An arginine stands out on this face of the putative aminoacrylate peracid reductase RutC, offering a binder both a charged tip and a long stem to lean against. Beside it lies a patch of leucines and alanines, with acidic residues around the rim.

The target sequence is: MRRIFSGGIYEKKIGYCRAVVAGGFVHVAGTTAQGTDIPEDVEGQCRSALAAIEKALGEAGSGFSDVVRVTYYLPHAPDFEACWPLLAATFGDNPPAATMIECGLIDPKYRIEIEVTALARA

Our starting minibinder, 76 residues long, is: GEEREKLRAKLRAAIERLTRAVGFYGRLVARYERAIARSGDPNDPEGQKLLAFAKRRLRDSKKARAEVIAALEALN

The two are predicted to dock like this:
Amino acid sequence: MRRIFSGGIYEKKIGYCRAVVAGGFVHVAGTTAQGTDIPEDVEGQCRSALAAIEKALGEAGSGFSDVVRVTYYLPHAPDFEACWPLLAATFGDNPPAATMIECGLIDPKYRIEIEVTALARA
Amino acid sequence: GEEREKLRAKLRAAIERLTRAVGFYGRLVARYERAIARSGDPNDPEGQKLLAFAKRRLRDSKKARAEVIAALEALN
């Protein structure tokens, strides 16, 4: 089992890491837009979250093509459509099983949170 | 003054966000270009559609960043 940390403030505060590599899978923690100056639009936030996920997958030796499950969390479900072209481009060559849920997020500034599970590659 | 420095800070932050977008879309373009090259089928319509989207977002992000850079320079 291998743990990947991104240096986020909450990793120590509540006991989590960016990703865990175990049992042939990479489990990436739920991810929102990164940094103190996040994009205002939901597509921009989606891109920021995907970039952080891309980094975590890469550190685990995997990529977006290895993702088998993705879950999207949005406070406002109609926002999801603005992300469709970006998500199709990100996952379209190897589409994962997907879920989208409308729900509140930990901070009202976040418009999307993304959670992925990928195959671990050698 | 203070108002001008606040505007400069906002423009610099926008340039940083757009630079991250350019990086992301650039990597996406490269990924699809490699995938198309490996496939031996450069005319696959789905692959070309996804590549075209990535190229469009890359171009738009570069243009927006150039516009913000020009706006920041106009304040000096």

All the structures and outcomes we discuss are computed predictions, and none comes from an experiment.

That arginine is the target's R47. The binder's first helix meets it with A21, F24 and Y25, while its R17, R27 and R31 form salt bridges with the target's D37, E54 and D93, respectively. The second helix lays L50 and F53 against the target's helical stretch from P85 to A89, and pairs R57 with the target's E43. In each round we compare a variant with the parent sequence, meaning the best design so far.

## Round 1: R20H

Should we expect R20H to keep, gain or lose binding? It is likely to lose a great deal. The binder's R20, on the first helix, only grazes the target's D37, yet the histidine variant has no reliable placement on the target. So faint a contact does not explain the loss.

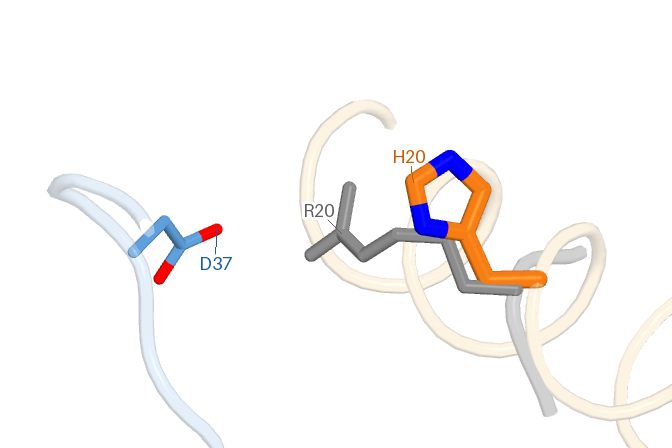
R20H is overlaid on the parent's pose, with the old side chain gray, the new one orange and the target's D37 blue. Only one of the repeated predictions is pictured each time, with dashes for its possible hydrogen bonds; a bond that most other predictions lack is treated as absent in the text.

## Round 2: A13W

Is A13W worth making if we want tighter binding? No, it is predicted to bind far worse. The small A13 on the binder's first helix rests against the target's loop residue D37, and with tryptophan no convincing complex emerges. A bulky indole may simply have no room beside that loop.

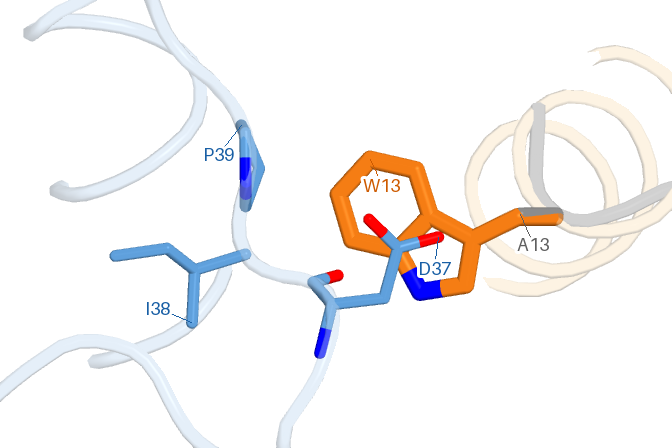
A13W is overlaid on the parent's pose beside the target's D37, I38 and P39.

## Round 3: R31Y/Y32H

Does R31Y/Y32H help or harm binding? It harms predicted binding severely. The binder's R31 pairs with the target's D93 and hydrogen-bonds to the backbone of T90, while the binder's Y32 bonds to the backbone of A89. The variant has no dependable pose. Disturbing these bonds at the end of a target helix could be costly, but we cannot divide the blame between the mutations.

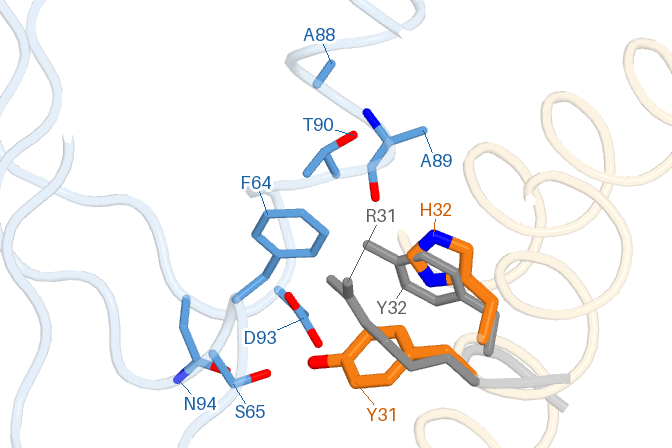
R31Y/Y32H is overlaid on the parent's pose near the target's A89, T90 and D93.

## Round 4: A14K

With A14K, is binding tightened or loosened? Greatly tightened, according to the prediction. Alanine at this first-helix position has no lasting contact, whereas lysine brushes the target's D37. The binder's R17 gains a hydrogen bond to the D37 backbone and contact with the target's I38, and its F24 reaches the target's F64. Extra positive charge near the acidic loop may help seat the whole helix. This variant becomes the parent sequence.

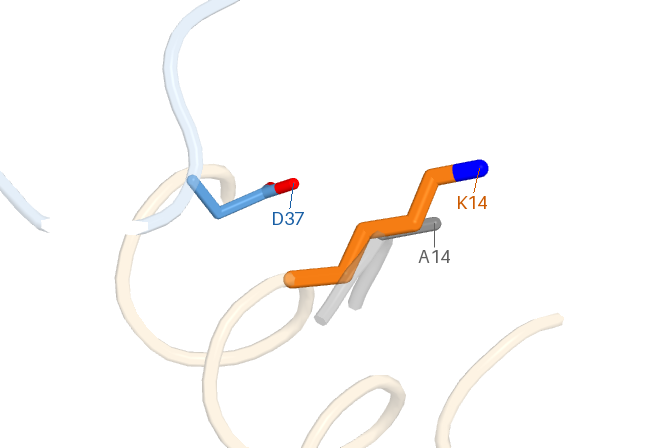
A14K is shown with the target's D37.

## Round 5: F24L

Which word fits binding with F24L, stronger or weaker? Weaker, by a wide computed margin. The binder's F24 sits at the heart of the interface, among the target's R47, L50, A51, F64 and L86. The leucine variant cannot be placed with confidence. Leucine is hydrophobic too, so the ring's size and flat shape probably matter.

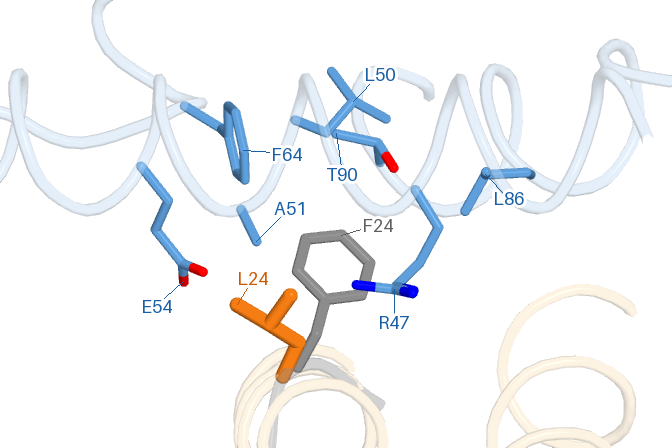
F24L is overlaid on the parent's pose among the target's R47, L50, A51, F64 and L86.

## Round 6: R17M

Would you expect R17M to keep, gain or lose binding? The expectation is a loss. Methionine still lies against the target's I38 and P39, but gives up arginine's salt bridge, backbone hydrogen bond and packing with D37. The binder's R31 picks up packing against the target's T90, apparently too little to repay the lost hold on the loop.

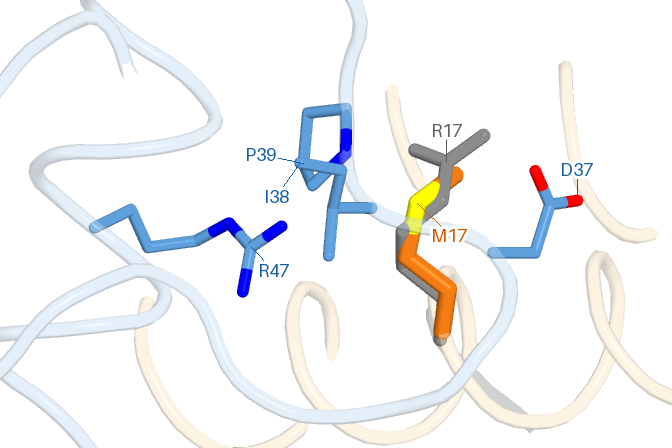
R17M is shown with the target's D37, I38, P39 and R47.

## Round 7: T19I/R57E

Would T19I/R57E repay synthesis as a tighter binder? No, its modelled binding is much poorer. The binder's T19 has no regular contact with the target, while its R57 pairs with the target's E43. The variant finds no trustworthy pose. Facing one acid with another is the natural suspect, although this round alone cannot clear T19I.

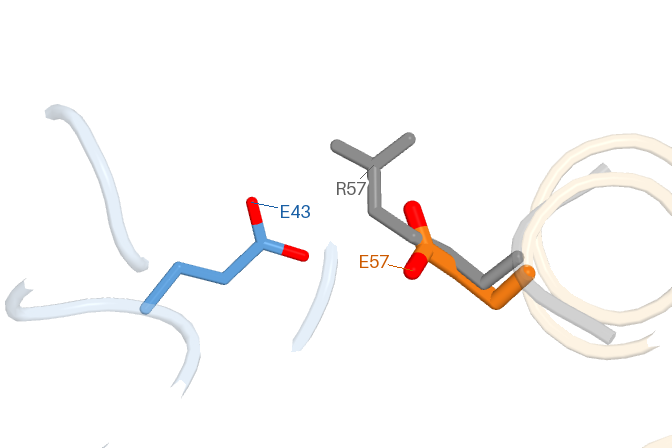
R57E from this pair is overlaid on the parent's pose beside the target's E43.

## Round 8: F24D/F53L

Plainly put, does F24D/F53L help or harm? It does great harm to predicted binding. The binder's F24 fills the central patch, and its F53 covers the target's P85, L86 and A89. Without the two rings, no credible complex appears. Burying aspartate among hydrophobic residues should be expensive, and leucine may cover less surface, but their effects are not separated here.

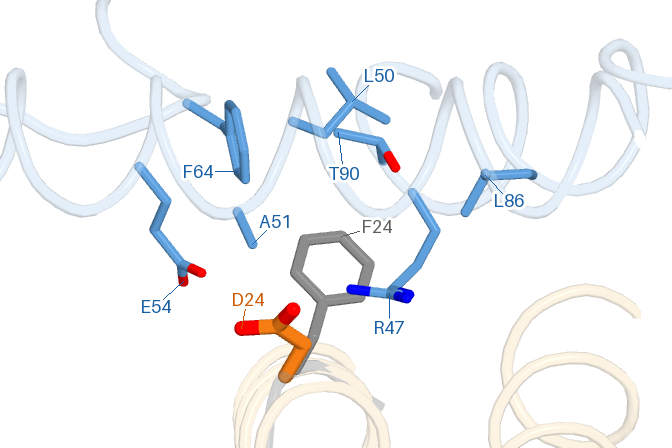
F24D from this pair is overlaid on the parent's pose among the target's R47, L50, F64 and L86.

## Round 9: R17Y/F53I

Does R17Y/F53I tighten or loosen binding? It loosens it sharply in the prediction, leaving the binder's placement uncertain. Tyrosine cannot reproduce arginine's salt bridge to the target's D37, and branched isoleucine may fit poorly where phenylalanine meets the target's P85, L86 and A89. Either mutation, or both, could be responsible.

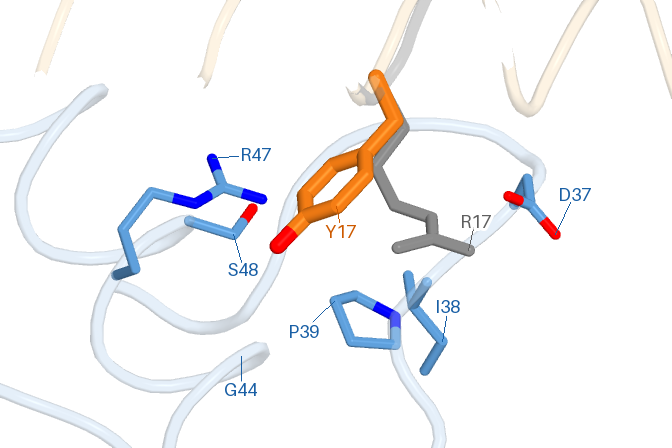
R17Y from this pair is overlaid on the parent's pose near the target's D37, I38, P39 and R47.

## Round 10: F53Y

Is binding stronger or weaker with F53Y? Much weaker, as modelled. Tyrosine keeps the ring's contacts with the target's P85, L86 and A89, and even adds a hydrogen bond to E43, so the contacts do not account for the result. Perhaps stripping water from the hydroxyl costs more than the new bond returns.

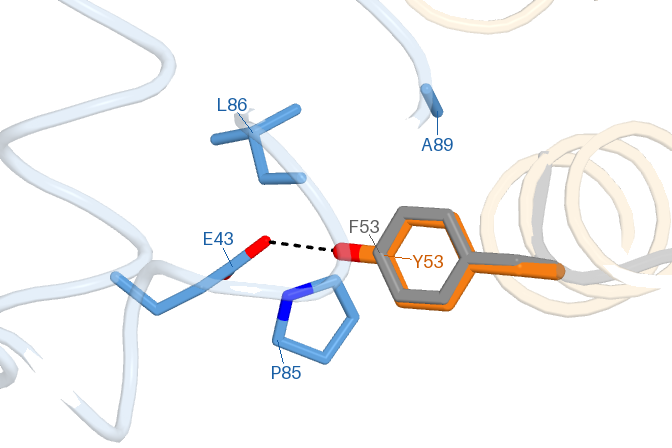
F53Y is shown with the target's E43, P85, L86 and A89.

## Round 11: R57E

Does R57E on its own keep, gain or lose binding? It is expected to lose heavily. Glutamate removes the second helix's salt bridge to the target's E43 and presumably repels that residue, and no reliable pose remains. We now see that this mutation needs no help from T19I to cause a large loss.

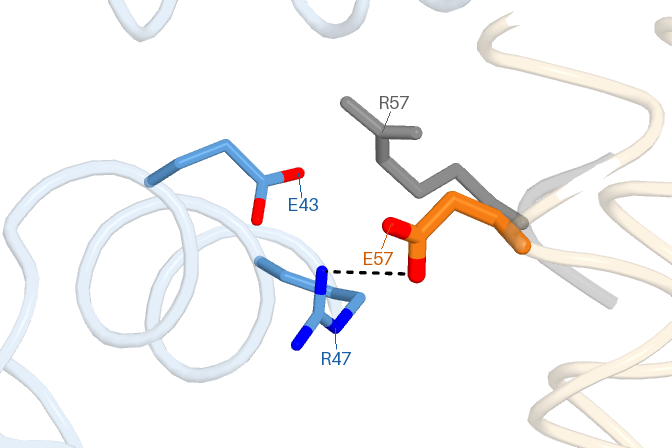
R57E is shown with the target's E43 and R47.

## Round 12: R31V

Should we synthesize R31V for a tighter grip? No, the prediction is far worse binding. In the present parent sequence, R31 hydrogen-bonds to the target's backbone at A89 and T90. The valine variant settles into no convincing position. Valine's short side chain cannot donate those bonds and is also less comfortable in a helix, and both may contribute.

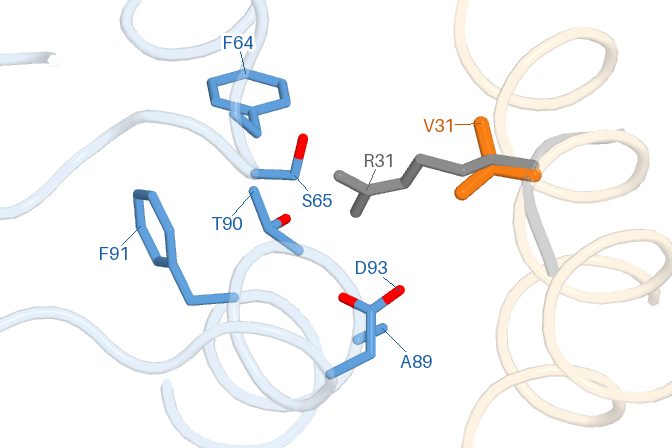
R31V is overlaid on the parent's pose near the target's F64, A89, T90 and D93.

## Round 13: R57Q

Is R57Q a help or a harm to binding? A serious harm, the calculation says, with no dependable complex. Glutamine is polar but neutral, so it gives up the salt bridge to the target's E43 without introducing repulsion. Taken with R57E, this suggests that the position needs arginine's positive charge, its reach, or both.

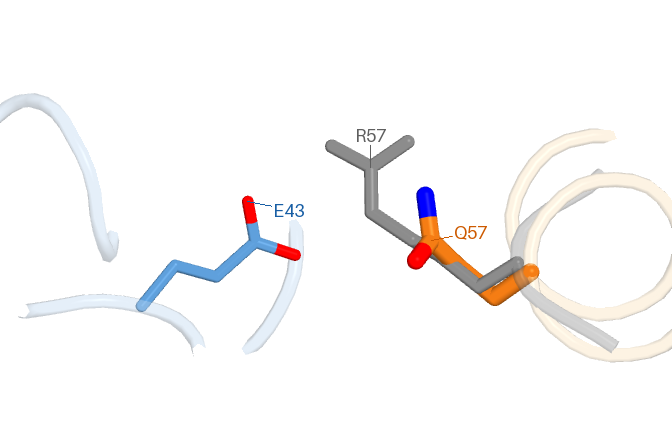
R57Q is overlaid on the parent's pose beside the target's E43.

## Round 14: R20E/G47R

With R20E/G47R, does binding tighten or loosen? It is predicted to tighten. The binder's R20 only skims the target's Q34 and R47, whereas glutamate forms a salt bridge with that arginine and rests against the target's A51. On the second helix, the binder's own position 47 goes from no steady contact to a salt bridge with the target's D93. The binder's K14 also settles against the target's D37, though its R17 leaves I38.

Both mutations match opposite charges, so we cannot credit either alone. They join A14K in the parent sequence.

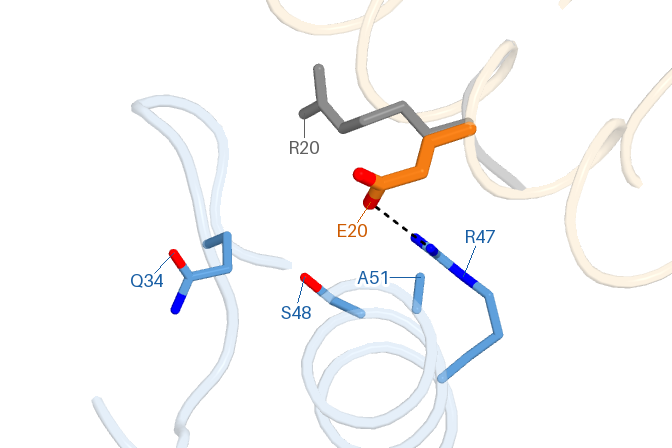
R20E from this pair is shown with the target's Q34, R47, S48 and A51.

## Round 15: A21P

Would you call binding with A21P stronger or weaker? Weaker, by prediction. Proline touches the target's R47 just as alanine does, and some contacts appear elsewhere. However, the binder's K14 leaves the target's D37, and its R17 loses both the bond to the D37 backbone and contact with P39. Proline lacks the amide hydrogen that a helix relies on, so it may distort the stretch facing this loop.

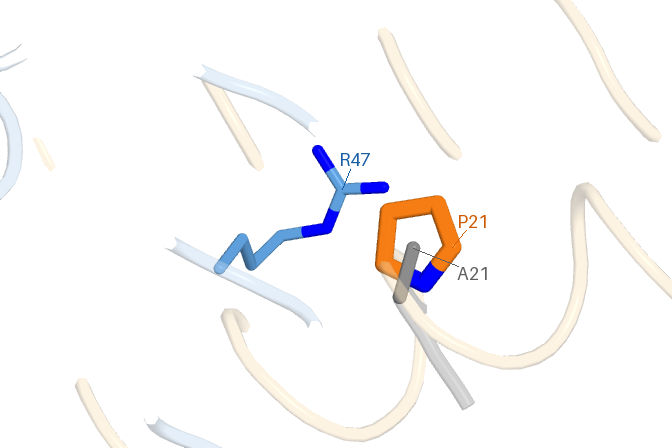
A21P is shown with the target's R47.

## Round 16: L28F

Is L28F likely to keep, gain or lose binding? The model points to a loss. Leucine on the first helix touches the target's A89, and phenylalanine extends to T90 as well, but the binder's F53 loses its own contact with A89. The larger ring may crowd the interface, though the contacts alone do not settle the cause.

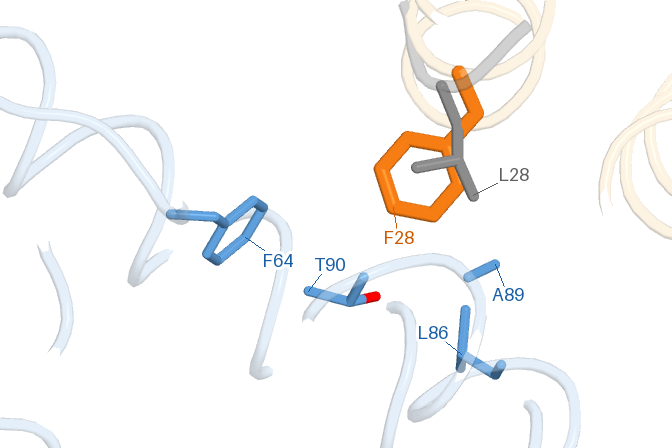
L28F is shown with the target's F64, L86, A89 and T90.

## Round 17: Y32N

If tighter binding is our goal, is Y32N worth making? Yes, it is predicted to bind better. Asparagine keeps tyrosine's packing and backbone hydrogen bond with the target's A89 while giving up contact with D93. The binder's L28, R31 and A35 now meet the target's T90, F64 and D93, respectively, so a smaller residue may let this end of the helix nestle closer.

The binder's F53 again leaves A89, which warns us against blaming that change alone for the L28F result. Y32N is carried into the parent sequence.

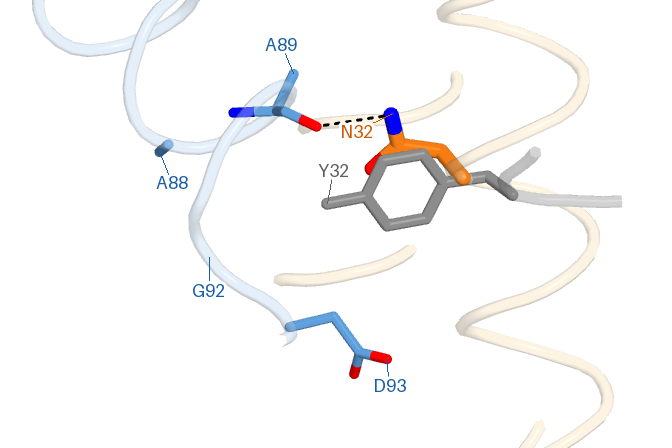
Y32N is shown with the target's A88, A89, G92 and D93.

## Round 18: E20W/R57H

Does E20W/R57H help binding or harm it? It harms computed binding badly. Tryptophan abandons the salt bridge to the target's R47 and merely grazes K55, while histidine scarcely reaches the target's E43. The binder's R17 also ends up near the like-charged R47 of the target. Losing both charge pairs is a plausible cause, with each mutation's share unknown.

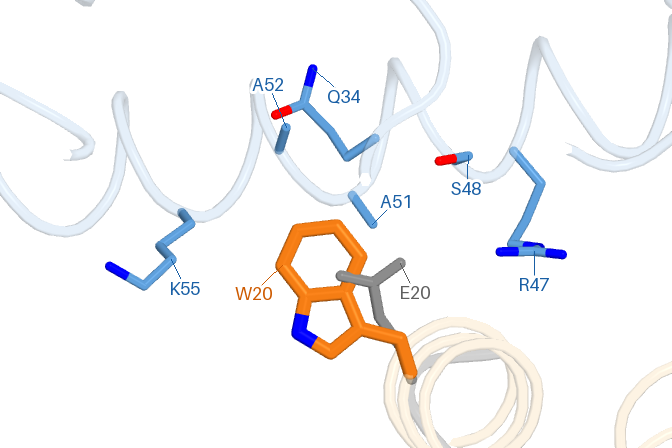
E20W from this pair is shown with the target's Q34, R47, A51 and K55.

## Round 19: K14H/R17K

Is binding tightened or loosened by K14H/R17K? Loosened, to judge from the model. The binder's K14 and R17 both engage the target's D37, whereas histidine makes no lasting contact and the new lysine only brushes the target's Q34 and G35. The binder's E20 also loses its bridge to the target's R47. Lysine may be a poor substitute for arginine's broad hydrogen-bonding tip, but K14H could contribute too.

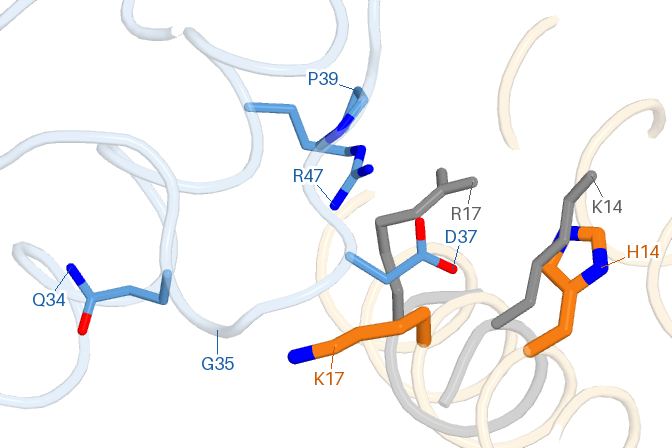
K14H/R17K is shown with the target's Q34, G35, D37, P39 and R47.

## What this target wants

The best design carries A14K/R20E/Y32N/G47R. It is predicted to bind far better than the start, and its interface is modelled with confidence.

Its sequence is: GEEREKLRAKLRAKIERLTEAVGFYGRLVARNERAIARSGDPNDPERQKLLAFAKRRLRDSKKARAEVIAALEALN

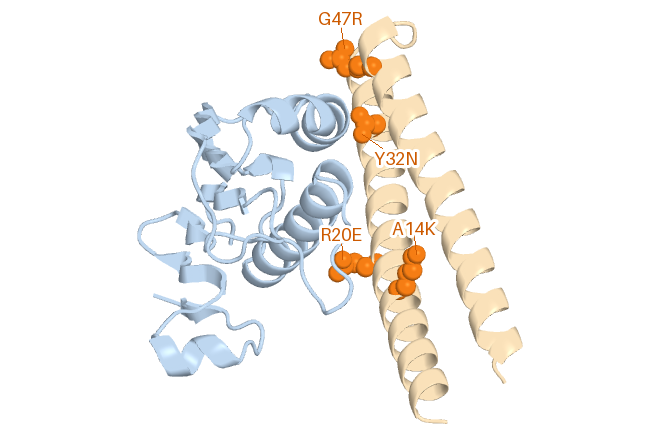
The final complex shows the target in pale blue and the binder in pale orange, with side chains that differ from the start as orange spheres.

So what do the predictions favor? At the centre, they favor phenylalanine at binder positions 24 and 53, against the hydrophobic surface around the target's L86. Nearby they prefer alanine to proline at 21 and leucine to phenylalanine at 28.

Around that centre, they favor complementary charges. The binder's K14 and R17 face the target's D37, its R57 pairs with E43, and its R27 pairs with E54. The binder's R38 and R47 share the target's D93, while its E20 answers the target's R47. The evidence is most direct for binder positions 14, 17 and 57, since 20 and 47 improve only as a pair, and 27 and 38 are never varied.

Toward the end of the first helix, they favor a long hydrogen-bond donor beside a compact one. The binder's R31 finishes against the target's F64 and bonded to S65, and its N32 holds the backbone of the target's A89.

And what should we avoid in the binder? The predictions argue against great bulk at 13, histidine at 20, proline within the contact helix, and giving up the arginines at 17, 31 and 57. They also caution against swaps that merely look conservative, since F24L and F53Y each cost a great deal of predicted binding.